The target is a Thermoproteota protein annotated as nucleic acid binding, OB-fold, tRNA/helicase-type.

Target sequence: MSESVTKIINLKPGMENINTAVRVLEALGTRTIDTKAGTRTLGEYIVGDDTGRVKLVVWGSKAGSLASGDVVEIRNAWVTVFKGEVQLNAGKNSSIEKLSDDAVPPADAIPDESPKAEGGAMPPRRPRSGGRFGGRGRGRGYR

Starting nanobody, numbered sequentially rather than by an antibody scheme: QVQLVESGGGLVQPGRSLRLSCAASGYSIRFAYLAWYRQAPGKQRELVASIIYEDFTDYADSVKGRFTISRDNGKNTVYLQMNSLKPEDTAVYYCNVDQGLYWGQGTQVTVSS

Backbone model:
């Protein structure tokens, strides 16, 4: 028995080992980032299922392998939050496998809903940091 | 509950080094977008360095070559090694997870003669 499929609307910060079935709604292109170990490629997409839509980032050799309209199962994906939005990610230890076109609703039947990141705001100007003398100084060394 | 606890700030002379640490609890940093930001008095908070999946890093132009972001997934901790410090590096430094999802309380770095 395969692992259960996670619905797009239920994606939450910190989730790992995600399996999901999605339609590629838009290919946003590929780009490269420089790292101290060299240049890495990623591909960006909007994907969706019957519950909503989310940005997908595909890292490495699979970047650029998807096109609008593709229906795929992604296994061993994970969530990050980027600029306040939940994103789904697939990397070298993920798989992306084609599914039949009817495994996911057509694009016009996919809701315009997206999973929401819930989390902290910017730190307060002088947070209730761990408290020697509380917040008179810069925020260091308290709660 | 998620906590980010920064340490390693202080007062140093120009040309010296500091290493900042940010220990996370309640949230795995393994796949997270990790960053250090800084804010000098009267200035906007700016991105200093970031590290993401498979240790892809990016740096502000003003610190490139001098600062190094790294992480230790086993200790759930992200680091900022700051070499060749300049007075312009004086700021409160903040640890950040997932582009603002969680923030540390900040640690002061002051570089002056």
């Amino acid at each position: 028995m395969s692992e259960s499929v996670t619905k797009i609307i239920n994606l939450k910060p910190g989730m790992e080992n995600i399996n999901t079935a999605v339609r590629v709604l838009e290919a946003l292109g590929t780009r490269t980032i420089d790292t101290k170990a060299g240049t890495r490629t990623l591909g960006e997409y909007i994907v969706g299922d019957d519950t909503g839509r989310v940005k997908l980032v595909v890292w490495g050799s699979k970047a650029g392998s998807l096109a609008s309209g593709d229906v795929v199962e992604i296994r061993n994906a994970w969530v990050t939050v980027f600029k306040g939005e939940v994103q789904l990610n697939a990397g070298k230890n993920s798989s992306i496998e084609k599914l039949s076109d009817d495994a996911v609703p057509p694009a016009d039947a996919i809701p315009d809903e997206s999973p929401k990141a819930e989390g902290g705001a910017m730190p307060p100007r002088r947070p209730r940091s761990g408290g020697r003398f509380g917040g008179r100084g810069r925020g260091r060394g308290y709660r | 509950q998620v906590q980010l606890v920064e340490s390693g700030g202080g007062l140093v002379q120009p040309g010296r080094s500091l290493r900042l640490s940010c220990a996370a609890s309640g949230y795995s940093i393994r796949f997270a977008y990790l960053a250090w930001y800084r804010q000098a008095p009267g200035k906007q908070r700016e991105l200093v360095a970031s590290i993401i999946y498979e240790d892809f890093t990016d740096y502000a132009d003003s610190v490139k070559g001098r600062f190094t972001i790294s992480r230790d997934n086993g200790k759930n901790t992200v680091y900022l090694q700051m070499n060749s410090l300049k007075p312009e590096d004086t700021a409160v430094y903040y640890c950040n997870v997932d582009q603002g999802l969680y923030w540390g309380q900040g640690t002061q770095v002051t570089v002056s003669s």

All structures and binding outcomes here were predicted by computation, and none was measured.

The first mutant combined Y33W and I52T. The binder's Tyr33, in CDR1, had rested against the target's Phe82, and its Ile52, in CDR2, against the target's Trp59. The pair was predicted to be damaging. No reliable pose emerged, so neither added bulk at 33 nor lost hydrophobic surface at 52 could be singled out.

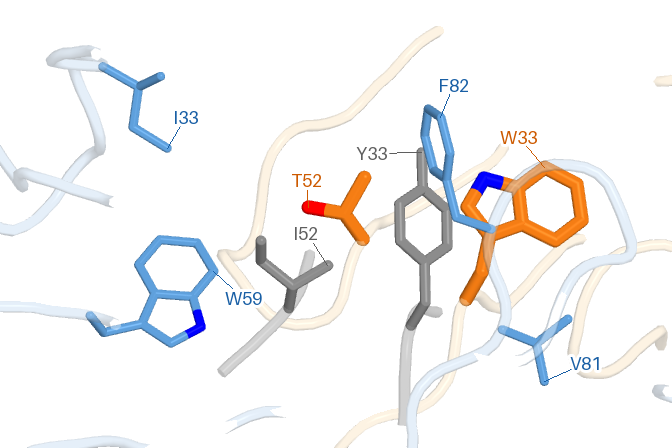
Y33W and I52T near target Ile33, Trp59, Val81 and Phe82, with old side chains gray, new ones orange and target residues blue. Only one of the repeated predictions is pictured each time, with dashes for its possible hydrogen bonds; the discussion ignores those that don't recur across predictions.

Y27V and Y33M came next, both in CDR1. Besides the Tyr33 contact, they altered Tyr27, which had lain against the target's Pro13 and Gly14 and hydrogen-bonded to the Gly14 backbone. This mutant was predicted to be damaging, and its placement was uncertain. Valine has neither tyrosine's reach nor its hydroxyl, which may have contributed.

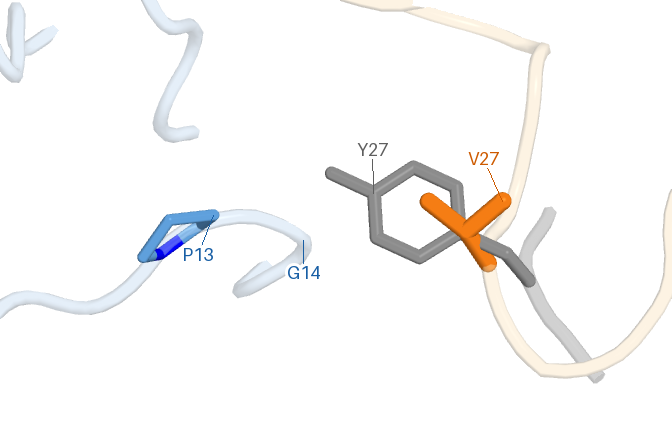
Y27V beside target Pro13 and Gly14.

D55Q replaced a CDR2 aspartate that only grazed the target's Thr35. The prediction was that it would be damaging. Without a dependable pose, contacts offered no explanation, although the lost negative charge may have mattered near the target's Arg40 and Lys92.

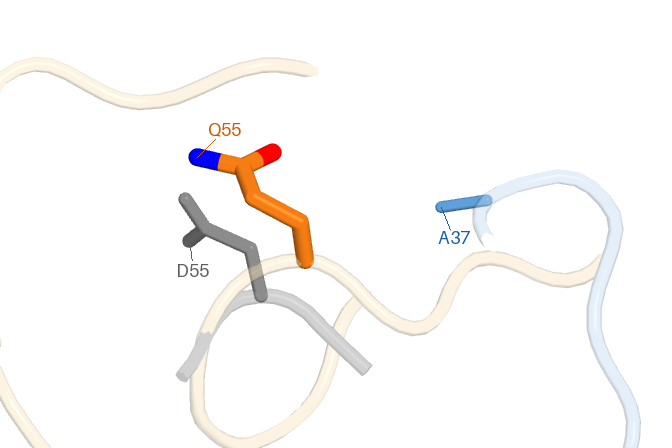
D55Q near target Ala37.

F31Y added a hydroxyl to a CDR1 ring lying against the target's Glu16 and Trp78. It was predicted to be advantageous and became the running best. The pose shifted, but Tyr31 kept the same partners, so the contacts did not account for the gain.

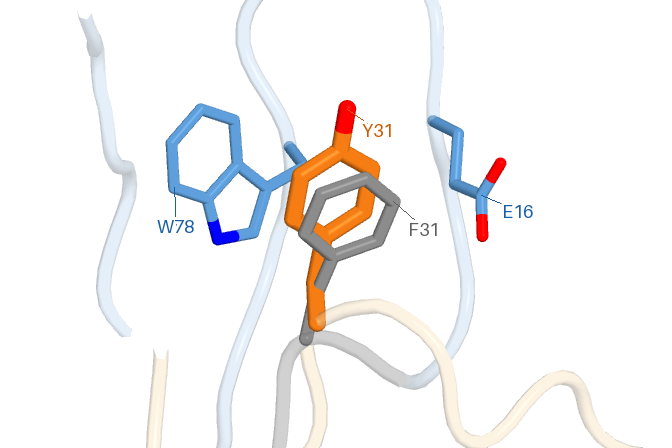
F31Y with target Glu16 and Trp78.

Y33N exchanged the binder ring on the target's Phe82 for a small amide. Predicted to be advantageous, it too was carried forward. Asn33 only brushed the target's Thr80 and Val81, and the binder's Leu101 lost contacts with target Gly119 and Gly120. A smaller residue perhaps let the binder settle more comfortably against the strand holding Thr80.

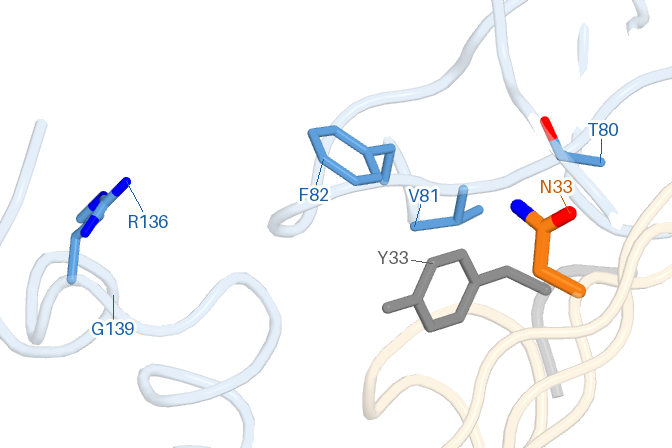
Y33N with target Thr80, Val81, Phe82, Arg136 and Gly139.

The next mutant paired F56I in CDR2 with D98E in CDR3. Phe56 had contacted the target's Thr35, Arg40 and Trp59, while Asp98 lay against target Thr80 and Val81 and hydrogen-bonded to the Val81 backbone. Together they were predicted to be advantageous, giving a new running best. Ile56 also reached the target's Ile33, and Glu98 preserved the aspartate's contacts. In the shifted pose, the binder's Asn33 bonded to the Val81 backbone and its Asp55 formed a salt bridge with Arg40, while its Ile52 left Trp59 and its Tyr53 traded target Gly91 and Lys92 for Arg40. The new polar links may have outweighed the losses, but neither mutation could be credited alone.

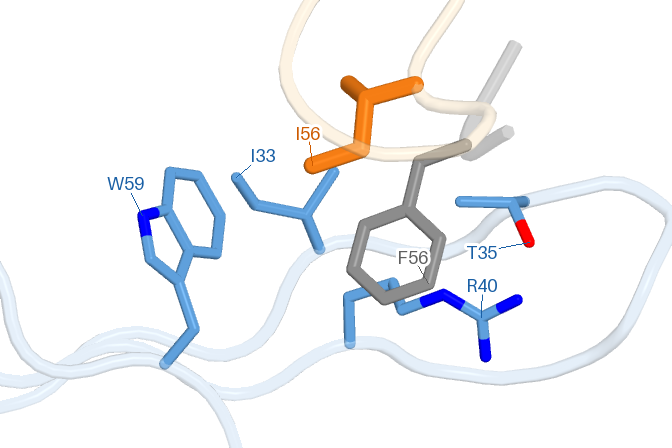
F56I among target Ile33, Thr35, Arg40 and Trp59.

N33Y restored the original tyrosine where the binder's Asn33 now touched the target's Thr80 and bonded to its Val81 backbone. The reversal was predicted to be damaging. Tyr33 scarcely reached Val81, and salt bridges from binder Glu54 to target Lys92 and binder Asp55 to target Arg40 disappeared. The ring probably held the binder away from the strand, disturbing CDR2 as well.

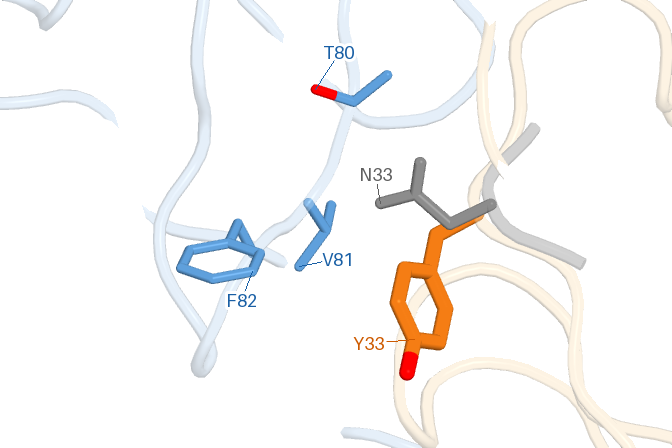
N33Y beside target Thr80, Val81 and Phe82.

N33P and E98N altered two binder residues that each touched the target's Thr80 and bonded to its Val81 backbone. This combination was predicted to be severely damaging. Asn98 retained the glutamate's contacts, whereas Pro33 kept only Thr80. Proline cannot donate a hydrogen bond and may have distorted CDR1, though the lost charge at 98 could also have counted.

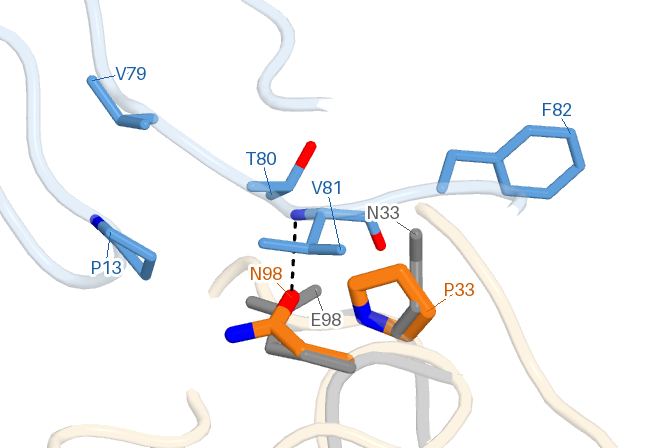
E98N and N33P with target Pro13, Val79, Thr80, Val81 and Phe82.

Y31F removed the hydroxyl from the binder ring on the target's Glu16 and Trp78. It was predicted to be tolerated, with no real change, and the running best stood. Phe31 kept both contacts, suggesting that the ring did the work and that tyrosine's earlier advantage depended on its surroundings.

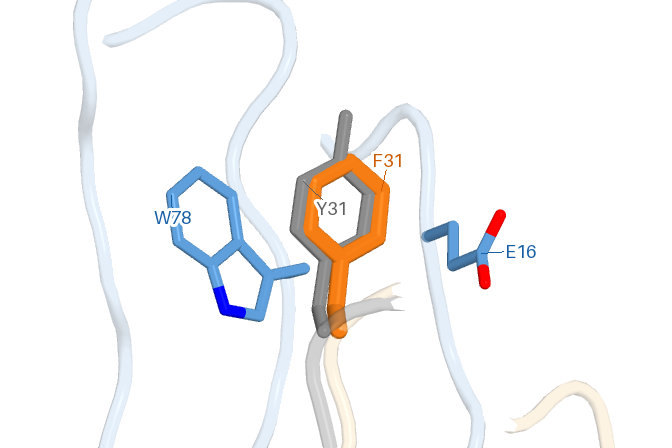
Y31F against target Glu16 and Trp78.

Y31F was then combined with Q99S in CDR3, where Gln99 had touched the target's Phe82 and bonded to its Lys83 backbone. The pair was likewise predicted to be tolerated, and was not adopted. Phe31 kept its partners, while Ser99 stayed on Phe82 and bonded to the target's Val81 backbone instead, apparently an even trade.

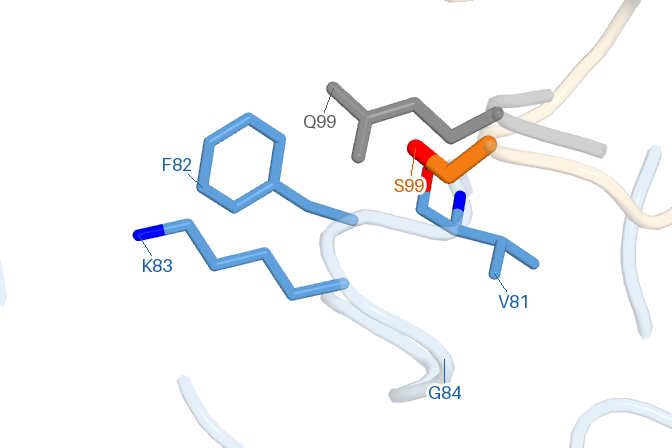
Q99S with target Val81, Phe82, Lys83 and Gly84.

Another mutant joined Q99S to I29V and E54D. The binder's Ile29, in CDR1, had no persistent target contact, and its Glu54, in CDR2, formed salt bridges with the target's Arg40 and Lys92. The trio was predicted to be advantageous and became the running best. Val29 stayed out of contact, and Ser99 again bonded to Val81. Asp54 kept both salt bridges, lay against Arg40 and bonded to it through its own backbone. Binder Tyr53 returned from Arg40 to Gly91 and Lys92, although Asp55 lost its bridge. Since Q99S had seemed neutral, the shorter acid plausibly helped by drawing CDR2 closer, but it was never tested alone.

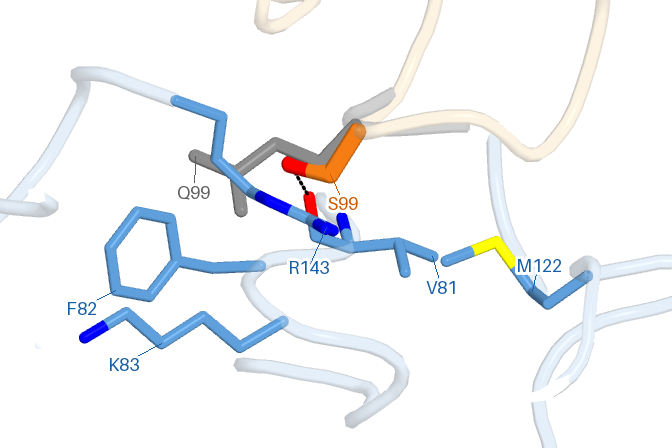
Q99S with target Val81, Phe82, Lys83, Met122 and Arg143, the old binder overlaid on the new pose.

Y27V, E98I and S99L put aliphatic side chains at three binder positions that had bonded to the target's backbone, Tyr27 at Gly14 and the other two at Val81. The set was predicted to be strongly damaging. All three bonds vanished: Val27 merely skimmed target Glu16, Ile98 had no lasting contact, and Leu99 simply leaned on Val81. Hydrophobic groups probably could not satisfy the exposed backbone.

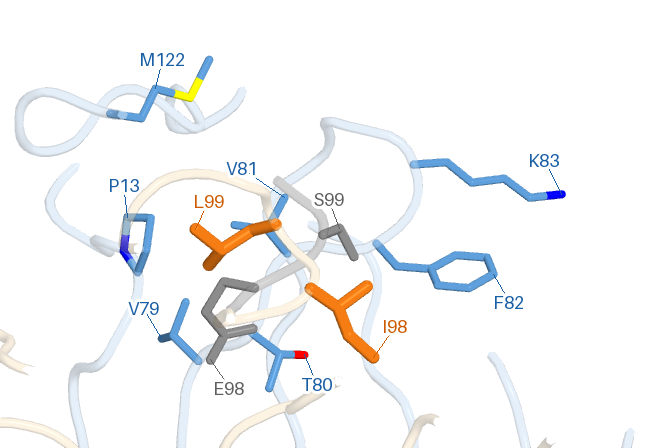
S99L and E98I with target Pro13, Val79, Thr80, Val81, Phe82, Lys83 and Met122.

Y31K and Y102W replaced the binder ring on the target's Glu16 and Trp78 and a CDR3 tyrosine that grazed its Glu118. Their joint effect was predicted to be damaging. Trp102 gained contacts with target Pro13 and Gly119, but Lys31 touched only Trp78 and made no salt bridge with Glu16. Losing the ring at 31 may have cost more than tryptophan added.

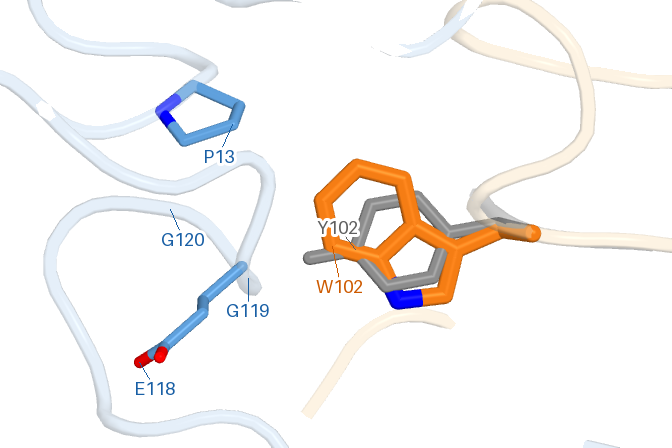
Y102W with target Pro13, Glu118, Gly119 and Gly120, the old binder overlaid on the new pose.

I56Y and S99G followed. The binder's Ile56 had nestled among the target's Ile33, Thr35, Arg40 and Trp59, and its Ser99 had engaged target Val81 and Phe82. This mutant was also predicted to be damaging. Tyr56 lost Arg40 and Trp59, while Gly99 lost the hydrogen bond and only brushed target Val81 and Tyr142. An oversized ring, a missing hydroxyl or both could have been responsible.

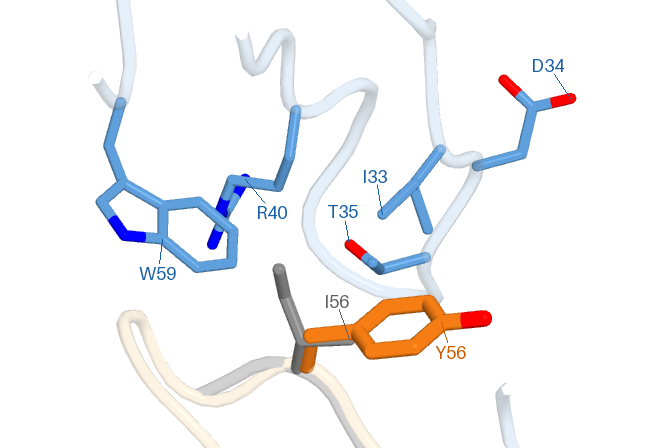
I56Y with target Ile33, Asp34, Thr35, Arg40 and Trp59.

Y27R, Y31R and G100M changed the binder tyrosines on target Pro13 and Gly14 and on Glu16 and Trp78, plus a CDR3 glycine with no stable contact. The result was predicted to be highly damaging. Arg31 stayed on Trp78 and formed a salt bridge with Glu16, but Arg27 made only glancing contacts and Met100 hardly reached target Arg125. Hydrogen bonds from binder positions 27, 53 and 99 were lost, which one new charge pair apparently could not offset.

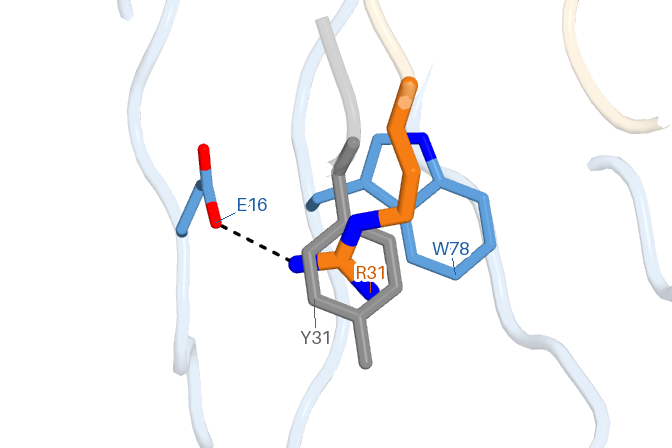
Y31R with target Glu16 and Trp78.

The best design overall carried I29V, F31Y, Y33N, E54D, F56I, D98E and Q99S. It had a confidently modelled interface and was predicted to bind far better than the starting nanobody.

Final sequence: QVQLVESGGGLVQPGRSLRLSCAASGYSVRYANLAWYRQAPGKQRELVASIIYDDITDYADSVKGRFTISRDNGKNTVYLQMNSLKPEDTAVYYCNVESGLYWGQGTQVTVSS

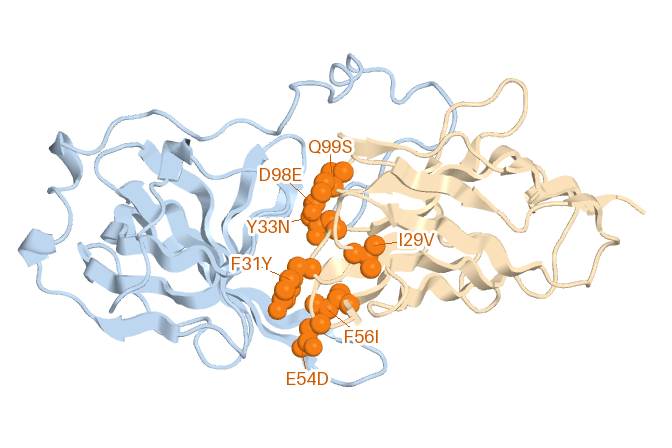
The final complex, with the target pale blue, the binder pale orange and side chains that differ from the start as orange spheres.

Against this target, the predictions favor polar binder side chains along the strand from Thr80 to Phe82, with Asn33, Glu98 and Ser99 all bonding to the Val81 backbone. They favor binder aromatics on either side: Tyr27 on Pro13 and Gly14, tyrosine or phenylalanine at 31 on Glu16 and Trp78, and Tyr53 on Trp59 and Trp78. In CDR2, an acid at 54 suits the target's Arg40 and Lys92, Asp55 is worth keeping, and isoleucine at 56 fits between target Ile33 and Trp59. Binder Leu101 on Pro13 and framework Leu47 on Tyr142 and Arg143 complete the modelled interface. The predictions argue against bulk at binder position 33 and, from combined mutations only, against proline there, removing the rings at 27 or 31, tyrosine at 56, hydrophobic residues at 98 and 99, and glycine at 99.